User: Here is the target, a bacterial phosphoribosyltransferase domain-containing protein: MIEIHPKEIKGSWDQGYVLDVHTISSTMIGYNEFGHPEFDTVRSPLGELVYRLKYRGERGAIPSIVEAITGFMKTSGINPDVVVPMPPSKLQRTFQPVIEVGTELAKALGITFNATSLKKSKSTPQMKDVGDFSARVATLEATFLSDRDLEGRSVLLLDDLFQSGATMNVAARTLKRQGLVKSVCALALTRTRN
And the starting nanobody: QVQLQESGGGLVQAGGSLRLSCAASGHISNDYVMGWFRQAPGKEREFVGAIAWGDGSTSYADSVKDRFTISRDNAKNTVYLEMNNLKPEDTAVYYCAATLIDSAEGGPFGEIDYWGQGTQVTVSS
Where do they meet?

Advisor: Numbering is sequential along each chain, without an antibody scheme. The binder's CDR1 lies by the target's C-terminal tail and Gln163, while CDR2 and nearby framework follow the strand around Met28. CDR3 reaches target Phe39, Arg43, helical Tyr51 and Tyr55, and loop residues Lys90 and Arg93. All structures and outcomes here are model predictions, and experiments might disagree.

User: Binder Ser103 rests against target Tyr55. Is p.Ser103Val affinity-enhancing, affinity-reducing or affinity-neutral?

Advisor: Affinity-enhancing, by prediction, so it becomes the current lead. Valine keeps that contact, and binder Glu111 gains a backbone hydrogen bond to target Lys90. A nonpolar side chain probably suits the aromatic ring better than a hydroxyl does.

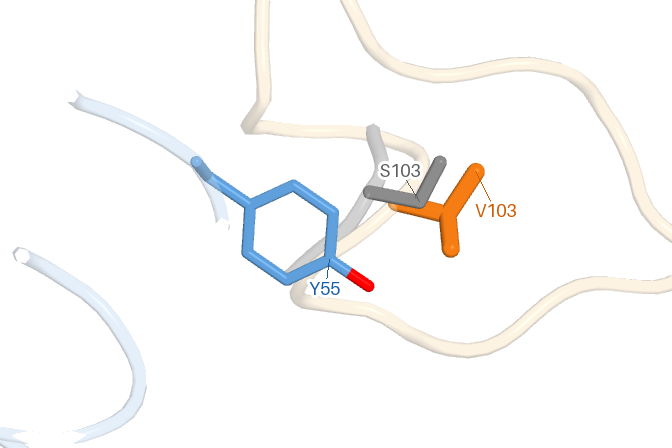
The p.Ser103Val mutation by target Tyr55, with old side chains gray, new ones orange and target residues blue. In every panel, a dashed line is a polar contact in that particular model; only those that persist from model to model count as bonds in the text.

User: Binder Glu105 touches target Phe39, hydrogen-bonds to Thr41 and pairs with Arg43; binder Asp113 pairs with target Lys90. What happens with p.Glu105Asn + p.Asp113Trp?

Advisor: Predicted binding gets weaker. Asn105 keeps only Phe39, and Trp113 meets target Pro37 instead of Lys90. Removing acids that face basic residues is the likely cost, though neither mutation is isolated.

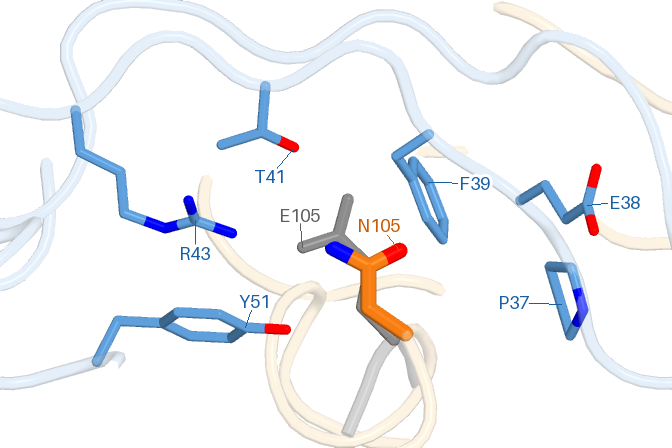
The p.Glu105Asn mutation near target Phe39, Thr41 and Arg43.

User: Binder Tyr32 hydrogen-bonds to target Gln163. If p.Tyr32Phe were the only difference from the current lead, would binding stay the same?

Advisor: No, it is expected to decrease. The ring still touches Gln163, but the hydrogen bond disappears and the binder repositions. The hydroxyl seems to help anchor CDR1.

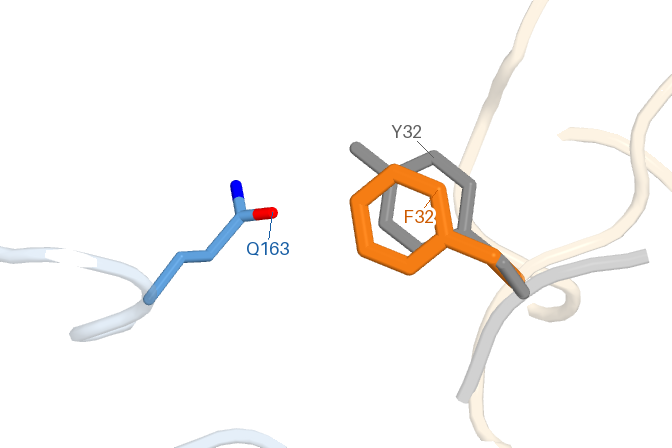
The p.Tyr32Phe mutation beside target Gln163.

User: Binder Ser29 grazes the target's tail, and binder Leu100 contacts target Leu161. Would p.Ser29Ala + p.Leu100Trp make the complex more or less stable?

Advisor: Less stable, as modelled. Ala29 touches target Thr192, and Trp100 reaches His22 as well as Leu161. However, binder Asp31 loses its salt bridge to target Arg193, and binder Val103 leaves Tyr55. Tryptophan's bulk may displace its neighbours, but either mutation could be responsible.

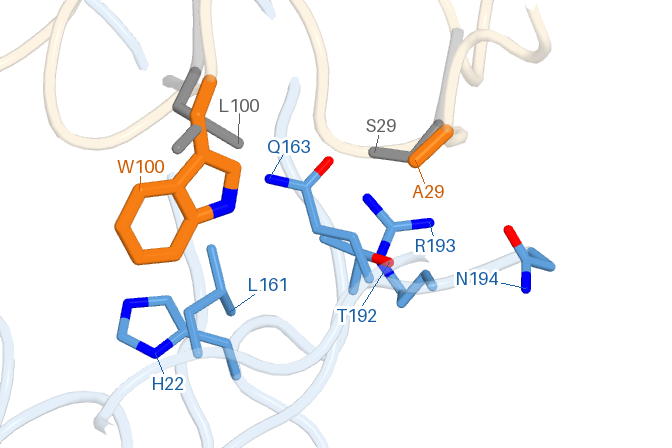
The p.Ser29Ala + p.Leu100Trp mutations with target His22, Leu161 and Thr192.

User: Binder Ser57 touches target Met28 and hydrogen-bonds to its backbone. Imagine a version differing only by p.Ser57Gln. How would its affinity compare?

Advisor: Lower than the current lead's, by prediction. Glutamine touches Met28 without the hydrogen bond, and the binder settles differently. It is probably too long for a spot so near the target's backbone.

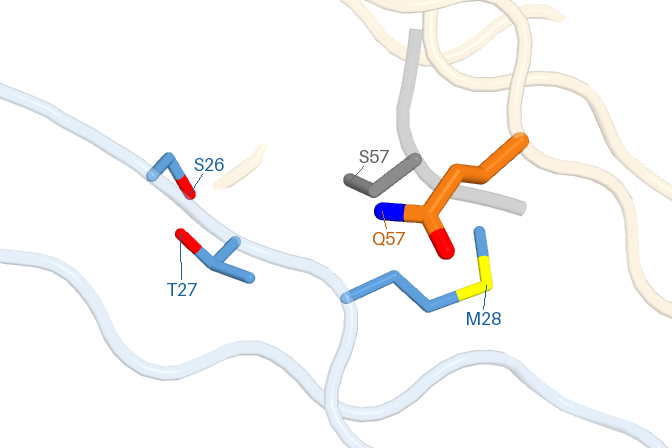
The p.Ser57Gln mutation by target Thr27 and Met28.

User: Binder Asp102 hydrogen-bonds to target His22, pairs with Arg43 and touches Tyr51 and Tyr55. Is p.Asp102Glu an improvement or a regression?

Advisor: Neither; predicted binding is on par, and the current lead stays. The longer acid keeps His22, trades Arg43 for target Lys54 and hydrogen-bonds to Tyr55, while binder Val103 loses that tyrosine. Gains and losses appear to cancel.

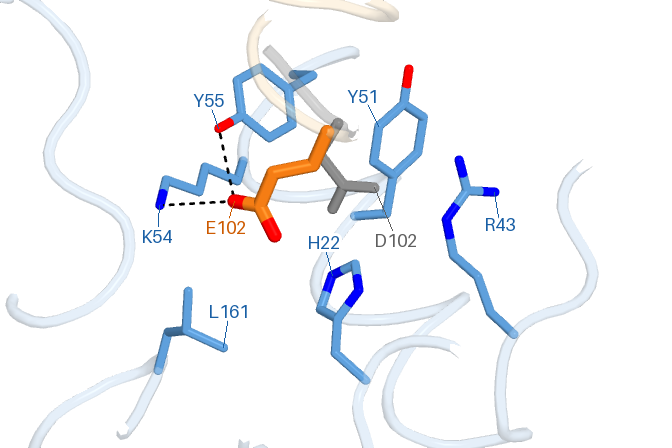
The p.Asp102Glu mutation among target His22, Arg43, Lys54 and Tyr55.

User: Binder Ile101 nestles against target Ser26 and Phe39, while binder Gly106 only skims Tyr51 and Tyr55. How would you categorise p.Ile101Gln + p.Gly106Leu?

Advisor: Strongly affinity-reducing, by prediction. No reliable arrangement of the complex emerges, so there are no new contacts to interpret. A polar group beside Phe39 or crowding at 106 could each be the cause.

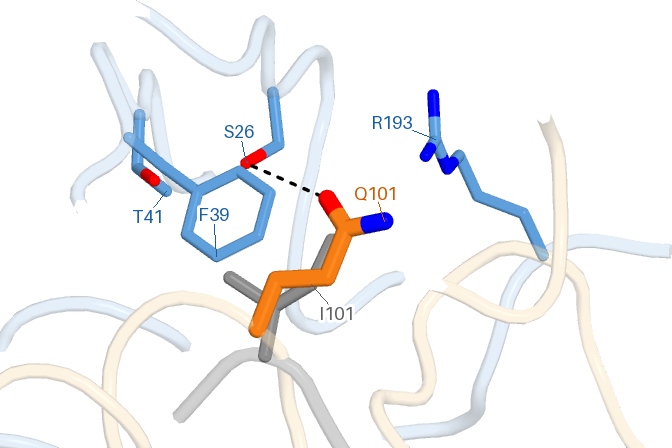
The p.Ile101Gln mutation near target Ser26 and Phe39.

User: What happens to binding with p.Gly106Pro alone, at that glycine skimming the target's tyrosines?

Advisor: It gets much weaker in the prediction. Proline makes no lasting target contact. Its ring restricts the backbone and removes an amide hydrogen, which may distort CDR3.

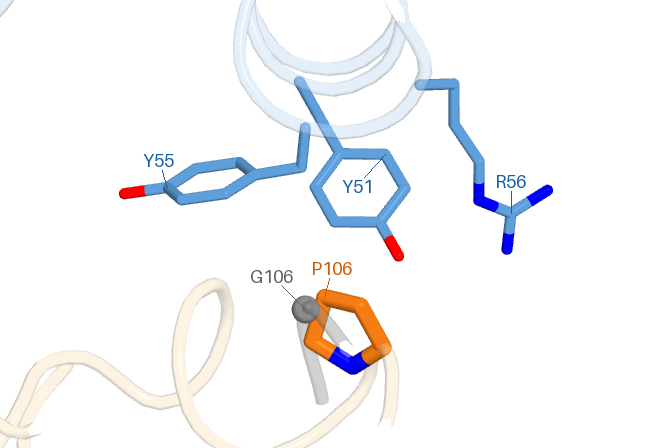
The p.Gly106Pro mutation near target Tyr51 and Tyr55.

User: Binder Ala52 lightly brushes target Met28 and Phe39. With only p.Ala52Pro, would binding remain the same?

Advisor: No, it is predicted to decrease. Proline leans on Phe39, but the binder moves, and its Phe47 loses target Tyr31 and Pro37. Stiffening CDR2 perhaps spoils the neighbouring fit.

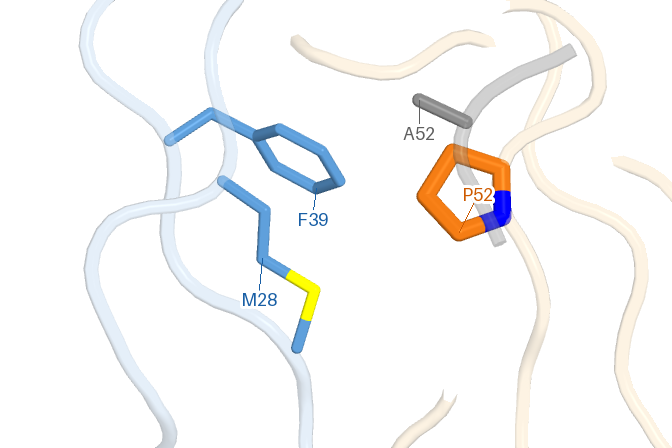
The p.Ala52Pro mutation by target Met28 and Phe39.

User: Binder Asn30 hydrogen-bonds to target Arg193 and Asn194, and binder Gly106 still skims the tyrosines. Would p.Asn30Asp + p.Gly106Ser make the complex more or less stable?

Advisor: More stable, as computed, and this design becomes the current lead. Asp30 takes over the Arg193 salt bridge from binder Asp31, which now hydrogen-bonds to target Thr23. Ser106 meets target Tyr55. An acid plausibly suits the arginine, and serine may fit without proline's constraints, but the credit cannot be divided.

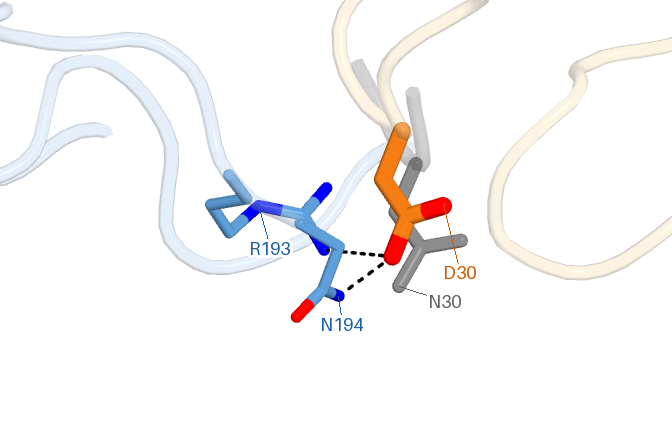
The p.Asn30Asp mutation beside target Arg193 and Asn194.

User: Binder Asp31 contacts target Thr23, Thr192 and the Arg193 backbone; binder Tyr32 hydrogen-bonds to target Gln163. How would a version with p.Asp31Glu + p.Tyr32His compare?

Advisor: Much lower predicted affinity. Glu31 keeps both threonines and reaches target His22 but loses Arg193, while His32 hardly meets Gln163. CDR1's hold on the tail loosens. Losing the Gln163 hydrogen bond may again matter, although the longer acid could contribute.

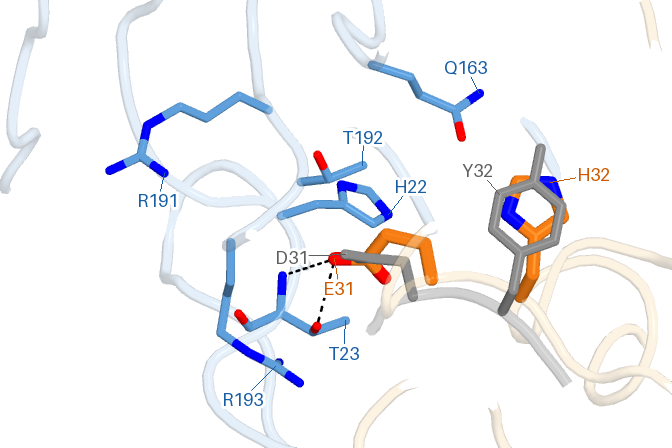
The p.Asp31Glu + p.Tyr32His mutations with target Thr23, Gln163 and Arg193.

User: Binder Asp55 hydrogen-bonds to target Thr27, and binder Ser57 to the Met28 backbone. Is p.Asp55Phe + p.Ser57Tyr an improvement or a regression?

Advisor: A large predicted regression, with no trustworthy placement of the binder. Bulky rings probably cannot replace small polar groups against this strand, though their separate effects are unknown.

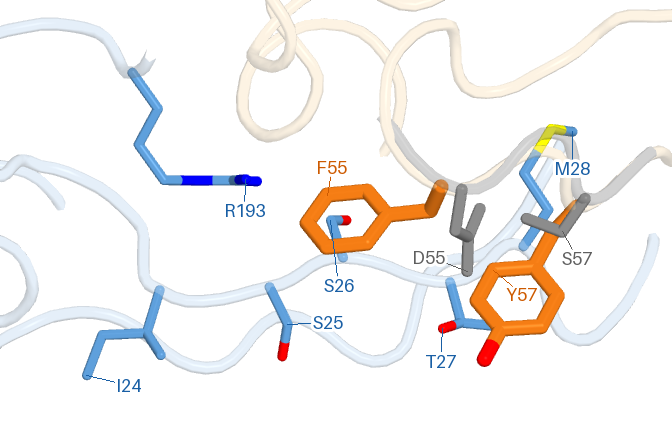
The p.Asp55Phe + p.Ser57Tyr variant laid onto the current lead's pose, by target Thr27 and Met28.

User: Binder Ala104 touches target Phe39, and binder Pro108 is just within reach of target His36. How would you categorise p.Ala104Tyr + p.Pro108Asp?

Advisor: Affinity-enhancing, by prediction, making it the current lead. Tyr104 lies against target Pro37 and Phe39, and its backbone hydrogen-bonds to His36. Asp108 only grazes target Tyr55, and binder Asp30 gives up its salt bridge. A ring covering that nonpolar patch is a plausible gain, but removing the proline may also help.

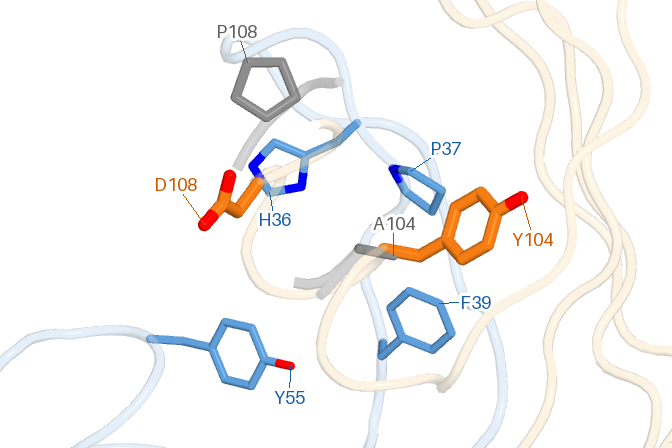
The p.Ala104Tyr + p.Pro108Asp mutations with target His36, Pro37, Phe39 and Tyr55.

User: Binder Phe109 rests on target His36, and binder Glu111 forms salt bridges with target Lys90 and Arg93. What happens with p.Phe109Thr + p.Glu111Asp?

Advisor: Modelled binding gets far weaker. Thr109 still touches His36, but Asp111 loses the salt bridges. Aspartate likely has the charge without the reach; losing the phenyl ring may add to the cost.

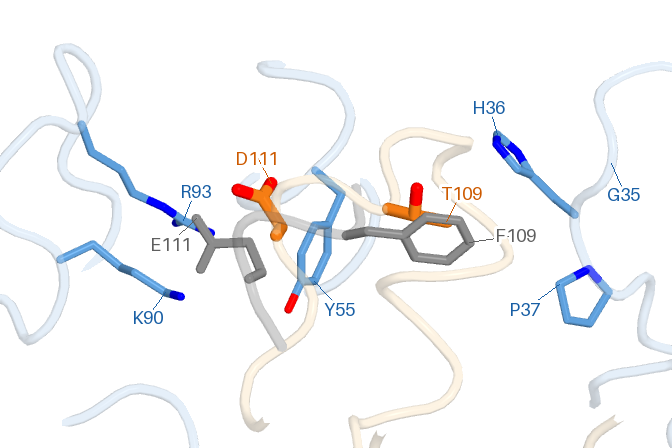
The p.Phe109Thr + p.Glu111Asp mutations near target His36, Lys90 and Arg93.

User: Back to binder Ser57, against target Met28 and bonded to its backbone. With only p.Ser57Asn, would binding remain the same?

Advisor: No, it is expected to decrease. Asparagine keeps the hydrogen bond but loses the close fit against Met28, and binder Asp55 moves from target Thr27 to the Met28 backbone. Taken with glutamine, this suggests that small size matters as well as hydrogen bonding.

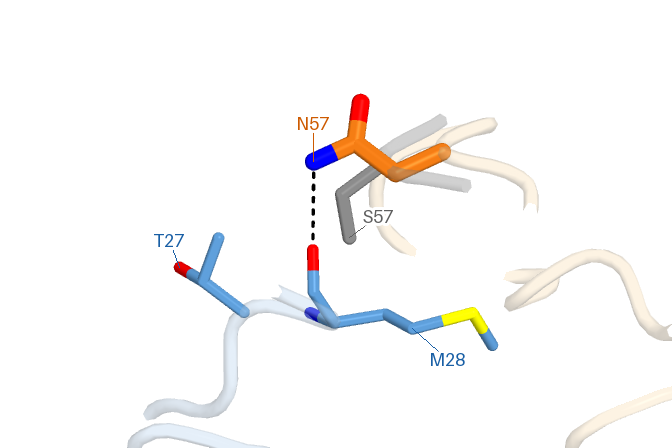
The p.Ser57Asn mutation by target Thr27 and Met28.

User: Binder Tyr104 covers target Pro37 and Phe39, with a backbone hydrogen bond to His36. Would p.Tyr104Glu make the complex more or less stable?

Advisor: Far less stable, by prediction. Glutamate still touches Pro37 and Phe39, but binder residues 104 and 105 lose their backbone hydrogen bonds to His36. A charge probably sits poorly on this nonpolar surface.

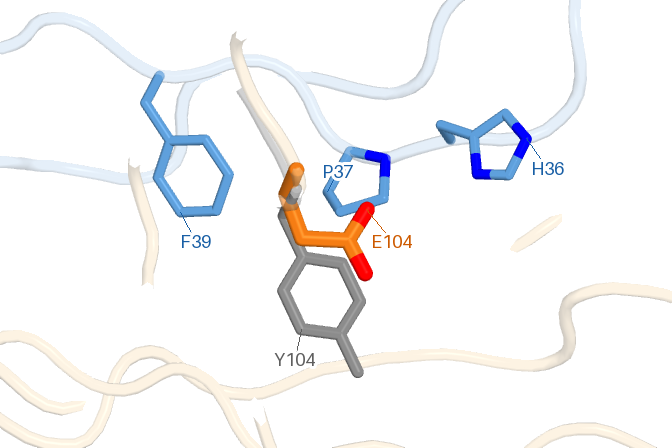
The p.Tyr104Glu mutation by target His36, Pro37 and Phe39.

User: Which design is best overall?

Advisor: The one carrying p.Asn30Asp + p.Ser103Val + p.Ala104Tyr + p.Gly106Ser + p.Pro108Asp. Its interface is confidently modelled, and its predicted binding is far better than the starting design's.

Its sequence is: QVQLQESGGGLVQAGGSLRLSCAASGHISDDYVMGWFRQAPGKEREFVGAIAWGDGSTSYADSVKDRFTISRDNAKNTVYLEMNNLKPEDTAVYYCAATLIDVYESGDFGEIDYWGQGTQVTVSS

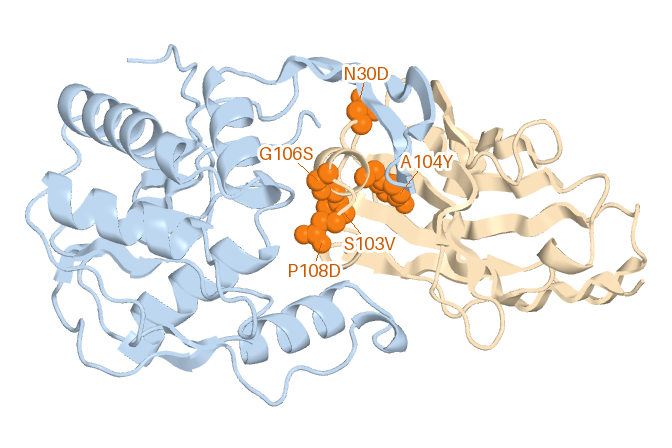
The final complex, with the target pale blue, the binder pale orange and side chains that differ from the start as orange spheres.

User: So what does this target want from a binder?

Advisor: The predictions favor nonpolar or aromatic side chains on the target's rings: binder Val103 against Tyr55, Tyr104 over Pro37 and Phe39, and Ile101 beside Phe39. Around these they favor acids facing the target's basic residues: binder Glu105 at Arg43, Asp or Glu at 102, and the long Glu111 at Lys90 and Arg93.

In CDR1 they favor aspartates at 30 and 31 by the target's tail, and Tyr32's hydroxyl for target Gln163. In CDR2 they favor small polar residues, Asp55 and Ser57, against target Thr27 and Met28. Support for binder positions 30, 31, 55, 101, 105 and 111 is less direct, since they change only in pairs.

The predictions argue against proline at binder positions 52 or 106, larger side chains at 57, glutamate at 104, and removing or shortening the acids in CDR3.